# Side-chain swaps in an antibody against PA14_14150

The target was UPF0213 protein PA14_14150 from Pseudomonas aeruginosa.

Target sequence, whose residues carry no prefix: MSEATAATAAIGKCWSVYLVRAENGALYCGISDDPLRRFDTHCSGKGARFFHSSPARALVYVEACASKGDALRRERAIKALSKRAKERLLVGVPVLREVGEPAI

Starting antibody Fv, with heavy (H:) and light (L:) chains each numbered sequentially: VH: QVQLVQSGAEVKKPGASVKVSCKAFGYTFTNAVIHWVRQAPGQGLEWVGWINPLYGNTNYAQKFQGRVTMTRDTSISTAYMELSRLRSDDTAVYYCARLEISPTGYHYFGYWGQGTMVTVSS VL: DIQMTQSPSSVSASVGDRVTIACRASQSIEDDLNWYQQRPGKAPQLLIYAASTLQSGVPSRFSGSGSGTDFTLTINSLQPEDFATYYCQQSYSLPFTFGGGTKLEIK

The two are predicted to dock like this:
Amino acid sequence: MSEATAATAAIGKCWSVYLVRAENGALYCGISDDPLRRFDTHCSGKGARFFHSSPARALVYVEACASKGDALRRERAIKALSKRAKERLLVGVPVLREVGEPAI
Amino acid sequence: QVQLVQSGAEVKKPGASVKVSCKAFGYTFTNAVIHWVRQAPGQGLEWVGWINPLYGNTNYAQKFQGRVTMTRDTSISTAYMELSRLRSDDTAVYYCARLEISPTGYHYFGYWGQGTMVTVSS
Amino acid sequence: DIQMTQSPSSVSASVGDRVTIACRASQSIEDDLNWYQQRPGKAPQLLIYAASTLQSGVPSRFSGSGSGTDFTLTINSLQPEDFATYYCQQSYSLPFTFGGGTKLEIK
């Protein structure tokens, strides 16, 4: 990628790659067309098995993609990053939602 | 092509408020975080804060907490910065900038507005 | 907050000269360092990110080096358009902070 990553507009169902911070500090990467609701599903215990041993705490990154296929490719790329490189992604962006915040 | 166009210069008295706009062109406005940076005359650059236009969430430098409010109107692709209880040392050029994030997570400001001069004088 | 210290604050140089500008961080920022050029009356423009990666369209006479706390911007064979003010900026943690600037003037 030669240019900086940018989010796609969220009106309508746009596929995104997202990161969730667990209580133990680990980062979970997934894709969704509604990352806020998917985060709430993770927080309820009905989401990814990743959170069974360390509950979800915060939605810390969302990157909109042009298609589901692009989101899957980007997910693979992000999963291949070291933890330090994943942490770097988060520095300049605000936390989007924390556990206990109202769902829409 | 990406462009950020800011509102015109402002002259204010101490104690007043100012609201600067930053209109985005050439990209989907909600795709990137907007940061605000100011520069006093003859001086360096100082970070003020950011807004994520997608969700409307913000973060402000502690120096400005309580005096700055950043908002946006996604229907017109415009970000706003409002600074209240102005003092003479708030005299500066205020820039909006689009945060770029490289594929491996490096952050930088690739696109800047032209700047808005805010002069605070009695 | 991470403090960024630039030196020198100004440099007088001639077209064709080689100039080196230093930037020091108050703690390690790894390679999360950017360099900007600012011409009088204009917004800053990115030159280098990730300490050493040239932004697209930036002439190859610009180069950046360093990691950790000590960083250098080098301009080889100065051109008339290079007389400007240069700022380093760390992107390691919030708040993002800038160096005080280095003004490059014609000798």
């Amino acid at each position: 990628m030669s240019e900086a990553t940018a989010a796609t507009a969220a009106i309508g169902k746009c596929w995104s790659v997202y990161l969730v911070r667990a209580e133990n500090g680990a980062l979970y990467c997934g894709i969704s067309d509604d990352p806020l609701r998917r985060f709430d599903t993770h927080c309820s215990g009905k989401g990814a098995r990743f959170f069974h041993s360390s509950p979800a705490r915060a939605l810390v990154y969302v990157e909109a993609c042009a298609s589901k296929g692009d989101a899957l490719r980007r997910e693979r790329a992000i999963k291949a990053l070291s933890k330090r490189a994943k942490e770097r992604l988060l520095v300049g962006v605000p936390v989007l939602r924390e556990v206990g915040e109202p769902a829409i | 092509q990406v462009q950020l166009v800011q509102s015109g210069a402002e002259v204010k008295k101490p104690g007043a408020s100012v609201k600067v706009s930053c209109k985005a062109f050439g990209y989907t406005f909600t795709n990137a975080v907007i940061h605000w940076v100011r520069q006093a005359p003859g001086q360096g650059l100082e970070w003020v804060g950011w807004i994520n236009p997608l969700y409307g969430n913000t973060n402000y430098a502690q120096k400005f907490q309580g005096r700055v409010t950043m908002t946006r109107d996604t229907s017109i692709s415009t970000a706003y910065m409002e600074l209240s209880r102005l003092r003479s040392d708030d005299t500066a050029v205020y820039y909006c900038a689009r945060l770029e994030i490289s594929p491996t997570g490096y952050h930088y400001f690739g696109y800047w507005g032209q700047g808005t001069m805010v002069t605070v004088s009695s | 907050d991470i403090q960024m210290t630039q030196s020198p604050s100004s440099v007088s140089a001639s077209v064709g000269d080689r100039v080196t500008i230093a930037c020091r961080a108050s703690q390690s920022i790894e390679d999360d360092l950017n360099w900007y050029q600012q011409r009088p009356g204009k917004a800053p423009q990115l030159l280098i990110y990730a300490a050493s990666t040239l932004q697209s369209g930036v002439p190859s006479r610009f180069s950046g080096s360093g990691s950790g706390t000590d960083f250098t911007l080098t301009i080889n064979s100065l051109q008339p358009e290079d007389f400007a003010t240069y700022y380093c900026q760390q992107s390691y943690s919030l708040p993002f902070t800038f160096g005080g600037g280095t003004k490059l003037e014609i000798k």

All structures and binding effects here were predicted by a model, so experiments might show something different.

## Round 1: L:Y92R

The first swap, L:Y92R in CDR-L3, left the predicted stability of the complex about the same. The tyrosine had rested against target R84, whereas the arginine put a like charge beside it, and L:D32 lost its salt bridge to R84. New heavy-chain contacts, including H:V33 with target P94, may have compensated. The starting design remained the reference, the best so far.

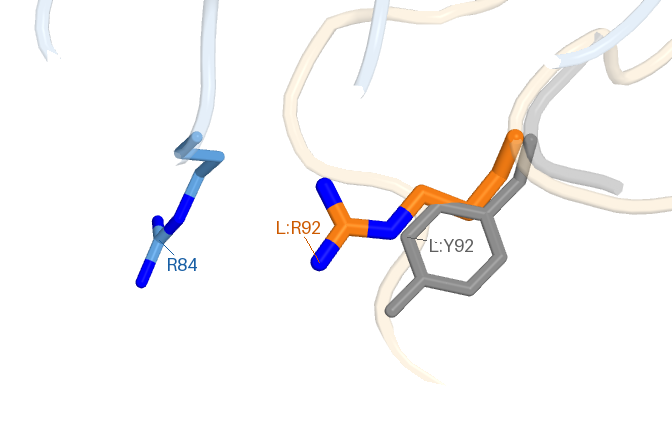
L:Y92R is shown beside target R84, with the old side chain gray, the new one orange and the target blue. The close-ups each come from a single predicted structure, whose polar contacts are dashed; the discussion ignores those that don't recur across predictions.

## Round 2: H:I101V and L:E30R

Together, H:I101V in CDR-H3 and L:E30R in CDR-L1 were predicted to destabilize the complex. H:I101 had shared a backbone hydrogen bond with target T5, and L:E30 had formed a salt bridge with target R84. The variant could not be placed reliably, so contacts offered no explanation, and neither swap could be blamed alone. Both were dropped.

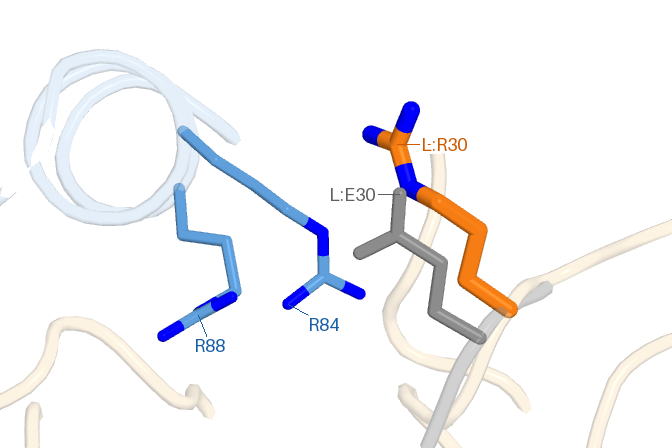
L:E30R is shown with target R84 and R88.

## Round 3: L:S93I

A less stable complex was predicted for L:S93I in CDR-L3. The small, polar serine had only grazed target V91. With isoleucine the binding geometry became uncertain, leaving the cause unclear, and the reference kept its serine.

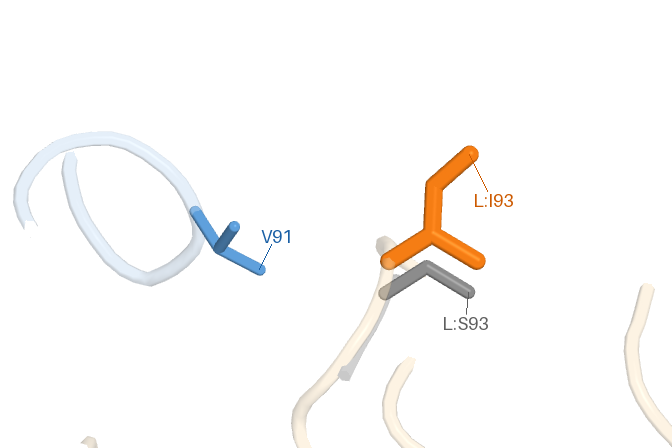
L:S93I appears with target V91.

## Round 4: H:N52F and H:H107Q

The pairing of H:N52F in CDR-H2 with H:H107Q in CDR-H3 was predicted to stabilize the complex greatly. Where asparagine had touched target P94, phenylalanine covered L96 as well, plausibly a better match for this hydrophobic loop. Glutamine preserved the histidine's hydrogen bonds to the backbone of target R88, L89 and G92, and still lay against V91, though it no longer packed against G92.

Nearby, H:H35 settled against target G92, H:I101 met L89, and H:N57 gained a hydrogen bond to the L96 backbone. The credit belonged to the pair, which was carried forward in the new reference.

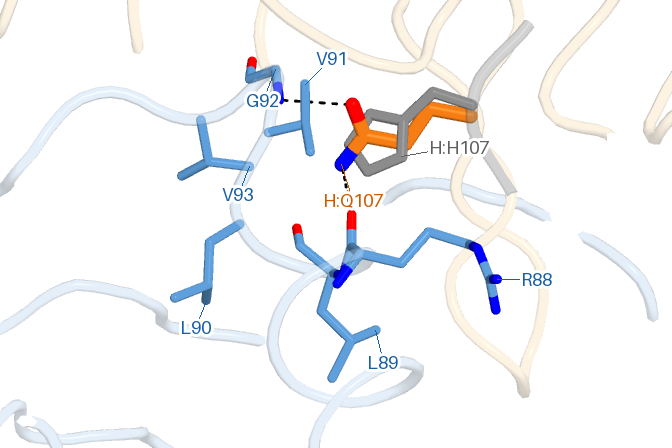
H:H107Q is shown with target R88, L89, L90, V91, G92 and V93.

## Round 5: H:W50I and H:L54S

Next came H:W50I and H:L54S, both in CDR-H2, which jointly were predicted to stabilize the complex. Tryptophan had spanned target G92, V93 and P94, while isoleucine reached only P94. Leucine had brushed target V62, and serine found no lasting partner.

Shrinking contacts did not explain the gain. Perhaps a smaller side chain fitted the target loop more easily, or serine suited a position near solvent. Both swaps entered the reference.

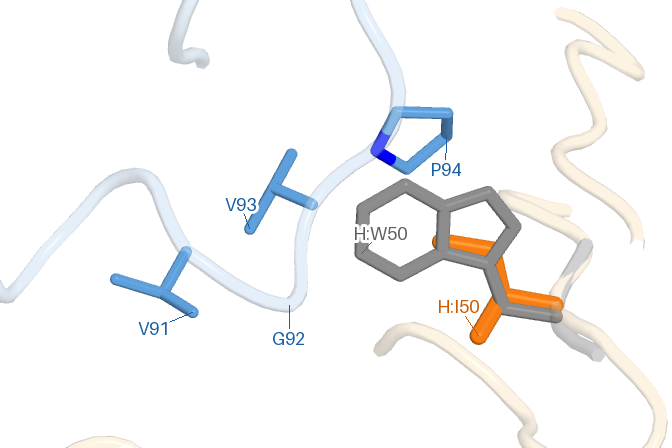
H:W50I appears alongside target V91, G92, V93 and P94.

## Round 6: H:N57Q and H:I101V

Combining H:N57Q in CDR-H2 with H:I101V in CDR-H3 was predicted to destabilize the complex severely. Asparagine had lain against target P94 and L96 while hydrogen bonding to the backbone of V95 and L96. Glutamine, one methylene longer, retained only the P94 contact. At H:101, the old and new side chains alike met the target only lightly.

The binder also shifted, pulling H:V33 off target V93 and P94 and breaking the hydrogen bond from H:H35 to G92. Lost backbone bonding was a plausible cause, although the valine could have contributed. Neither swap was kept.

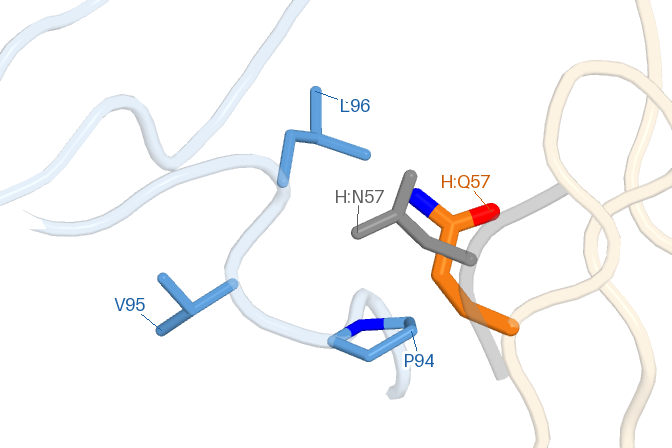
H:N57Q is drawn with target P94, V95 and L96.

## Round 7: H:L99D

For H:L99D in CDR-H3, the prediction was a large destabilization. Leucine had sat against target G92, and the variant yielded no trustworthy arrangement. Burying a charge against an uncharged loop would probably be costly, but no reliable contacts confirmed this. Leucine stayed.

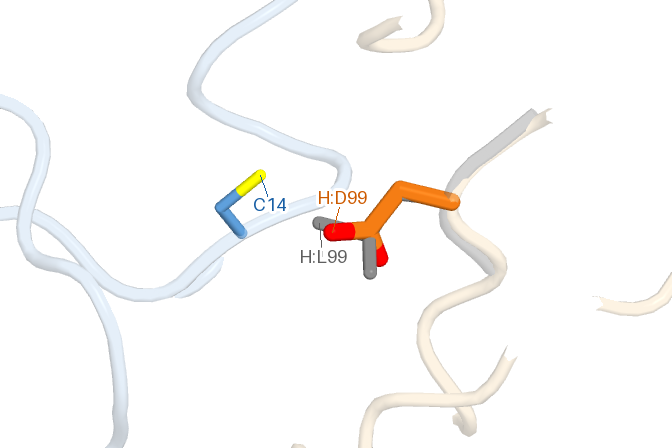
H:L99D is shown with target C14, the old binder laid onto the new pose.

## Round 8: H:G105F

H:G105F, in the middle of CDR-H3, was predicted to destabilize the complex. Glycine had skimmed target A85, R88 and L89, whereas phenylalanine pressed against R74, A77, I78, L81 and L89. However, H:T104 lost its contact with target L81 and its backbone hydrogen bond to R88, and H:N57 lost its bond to the L96 backbone. The ring apparently disturbed more than its packing repaid, and the reference stood.

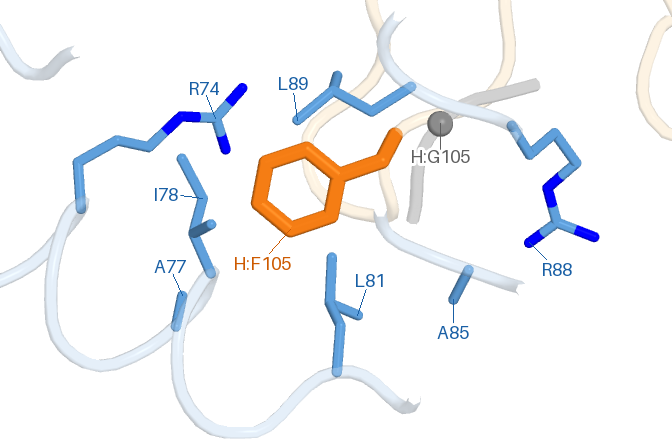
H:G105F appears with target R74, A77, I78, L81, A85, R88 and L89.

## Round 9: H:Y106L

One position along, H:Y106L was predicted to stabilize the complex. Leucine leaned on target R88, as tyrosine had, while H:Q107 lost its packing against V91. Those contacts did not account for the improvement, though a compact aliphatic group may have fitted the arginine's hydrocarbon stem better. This design became the reference.

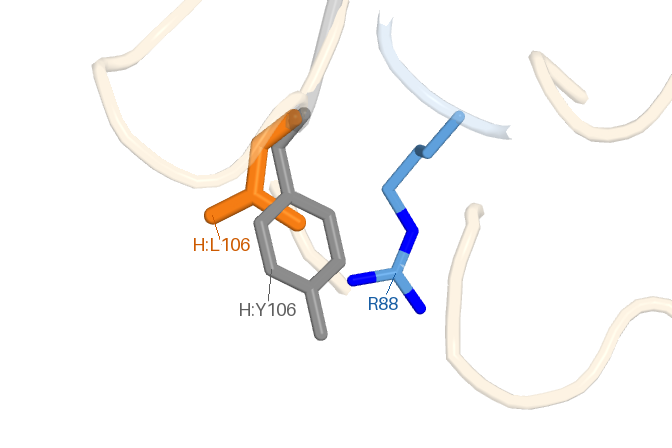
H:Y106L is shown next to target R88.

## Round 10: H:G105E

With H:G105E in CDR-H3, the complex was predicted to be strongly destabilized. Glycine had lain lightly against target A85, R88 and L89, and the glutamate variant had no dependable placement. Since phenylalanine had also fared worse, the loop probably needed glycine's small size or backbone freedom. The swap was discarded.

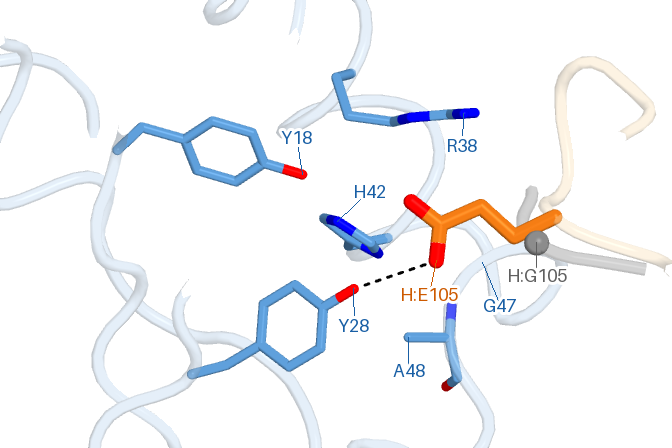
H:G105E is shown with target Y18, Y28, R38, H42, G47 and A48, the old binder laid onto the new pose.

## Round 11: H:T104G

Removing a CDR-H3 side chain through H:T104G was predicted to destabilize the complex substantially. Threonine had nestled against target L81, but glycine made only glancing contact with A85 and R88. Farther away, H:Y55 left target V62 and L96, while H:F52 and H:S54 picked up A4 and E3, respectively. Threonine may therefore have helped seat the whole binder, and it was retained.

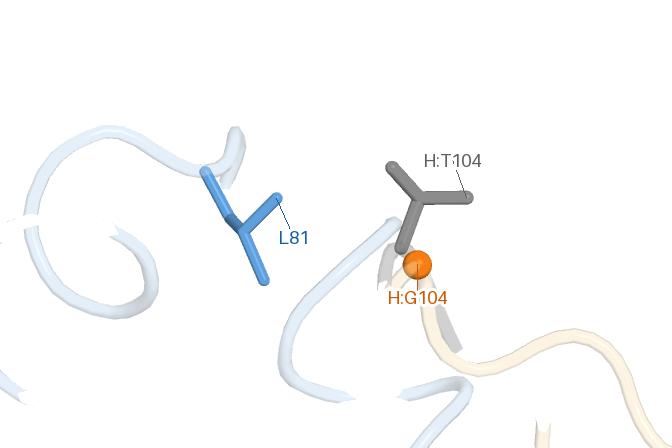
H:T104G is drawn with target L81.

## Round 12: H:I50L

A slight stabilization was predicted for H:I50L in CDR-H2. Leucine kept the isoleucine's contact with target P94 and also reached G92. Moving the branch point outward seemingly recovered some of the original tryptophan's reach without its bulk. The swap joined the reference.

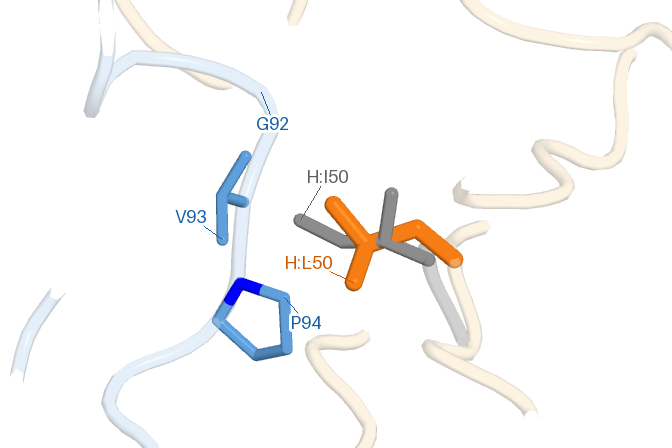
H:I50L appears beside target G92, V93 and P94.

## Round 13: L:E30R

On its own, L:E30R in CDR-L1 was predicted to leave stability essentially unchanged. Arginine still touched target R84, but like charges replaced the salt bridge. The binder shifted, L:D32 lost its bridges to target R84 and R88, and H:L50 slipped off G92. New packing and a hydrogen bond from H:T28 to the backbone of target A6 may have offset those losses. The reference did not change.

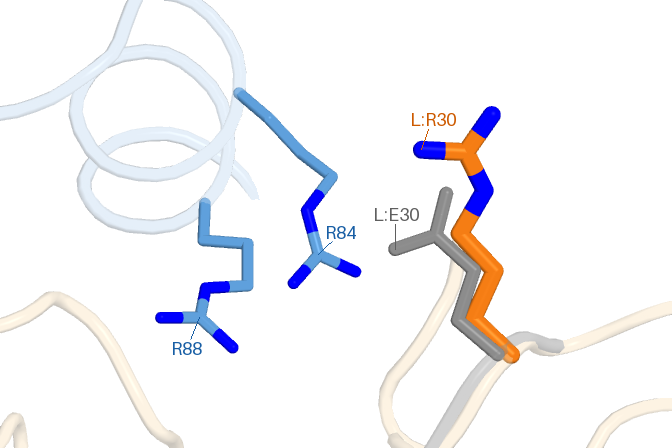
L:E30R is drawn alongside target R84 and R88.

## Round 14: L:E30D

L:E30D was predicted neither to stabilize nor to destabilize the complex appreciably. The shorter aspartate kept the salt bridge to target R84 but gave up the glutamate's packing there, suggesting that this packing mattered little. Glutamate stayed.

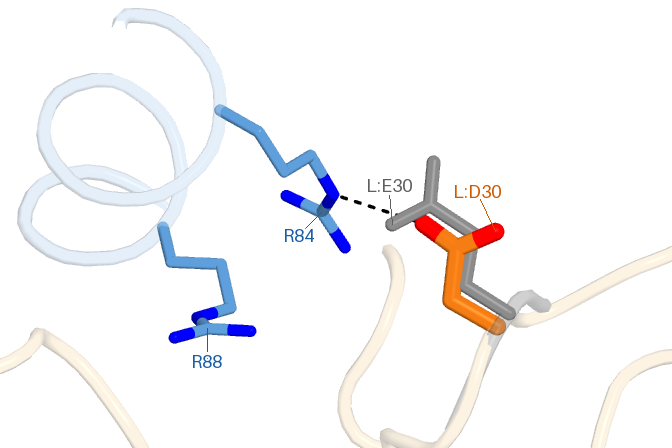
L:E30D appears with target R84 and R88.

## The swaps together: H:W50L, H:N52F, H:L54S, H:Y106L and H:H107Q

The reference from round 12 was the best design overall. Its swaps were predicted to stabilize the complex greatly relative to the start, and its interface was modelled with confidence.

Final sequence: VH: QVQLVQSGAEVKKPGASVKVSCKAFGYTFTNAVIHWVRQAPGQGLEWVGLIFPSYGNTNYAQKFQGRVTMTRDTSISTAYMELSRLRSDDTAVYYCARLEISPTGLQYFGYWGQGTMVTVSS VL: DIQMTQSPSSVSASVGDRVTIACRASQSIEDDLNWYQQRPGKAPQLLIYAASTLQSGVPSRFSGSGSGTDFTLTINSLQPEDFATYYCQQSYSLPFTFGGGTKLEIK

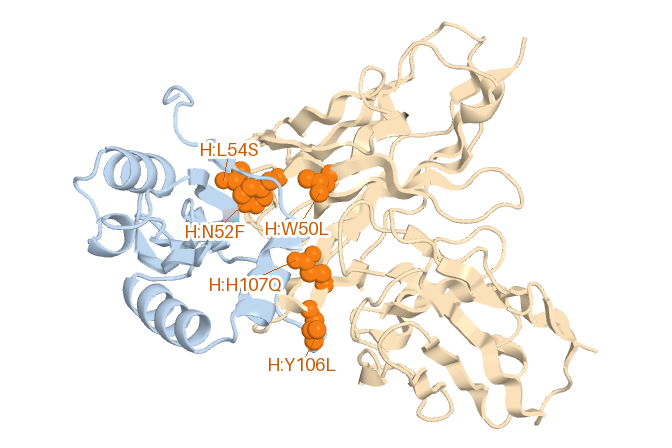
The whole final complex is shown with the target pale blue, the binder pale orange and the side chains that differ from the start as orange spheres.

## What this target wanted from a binder

Along the target loop from G92 to L96, the predictions favored hydrophobic cover: leucine at H:50 and H:99, valine at H:33, and aromatic rings at H:52 and H:55. They paired this with polar side chains that reached the target's backbone, namely H:H35, H:N57 and H:Q107. In CDR-H3 they preferred threonine at H:104 against target L81, glycine at H:105, and leucine at H:106 against target R88. Acidic L:E30, L:D31 and L:D32 complemented target R84 and R88, although L:30 tolerated either charge and L:92 accepted arginine.

The predictions argued against aspartate at H:99, glycine at H:104, a bulky or acidic residue at H:105, and isoleucine at L:93. H:N57Q and H:I101V were also suspect, though neither was tried alone. Overall, a side chain's fit appeared to matter more to predicted stability than how much of the target it touched.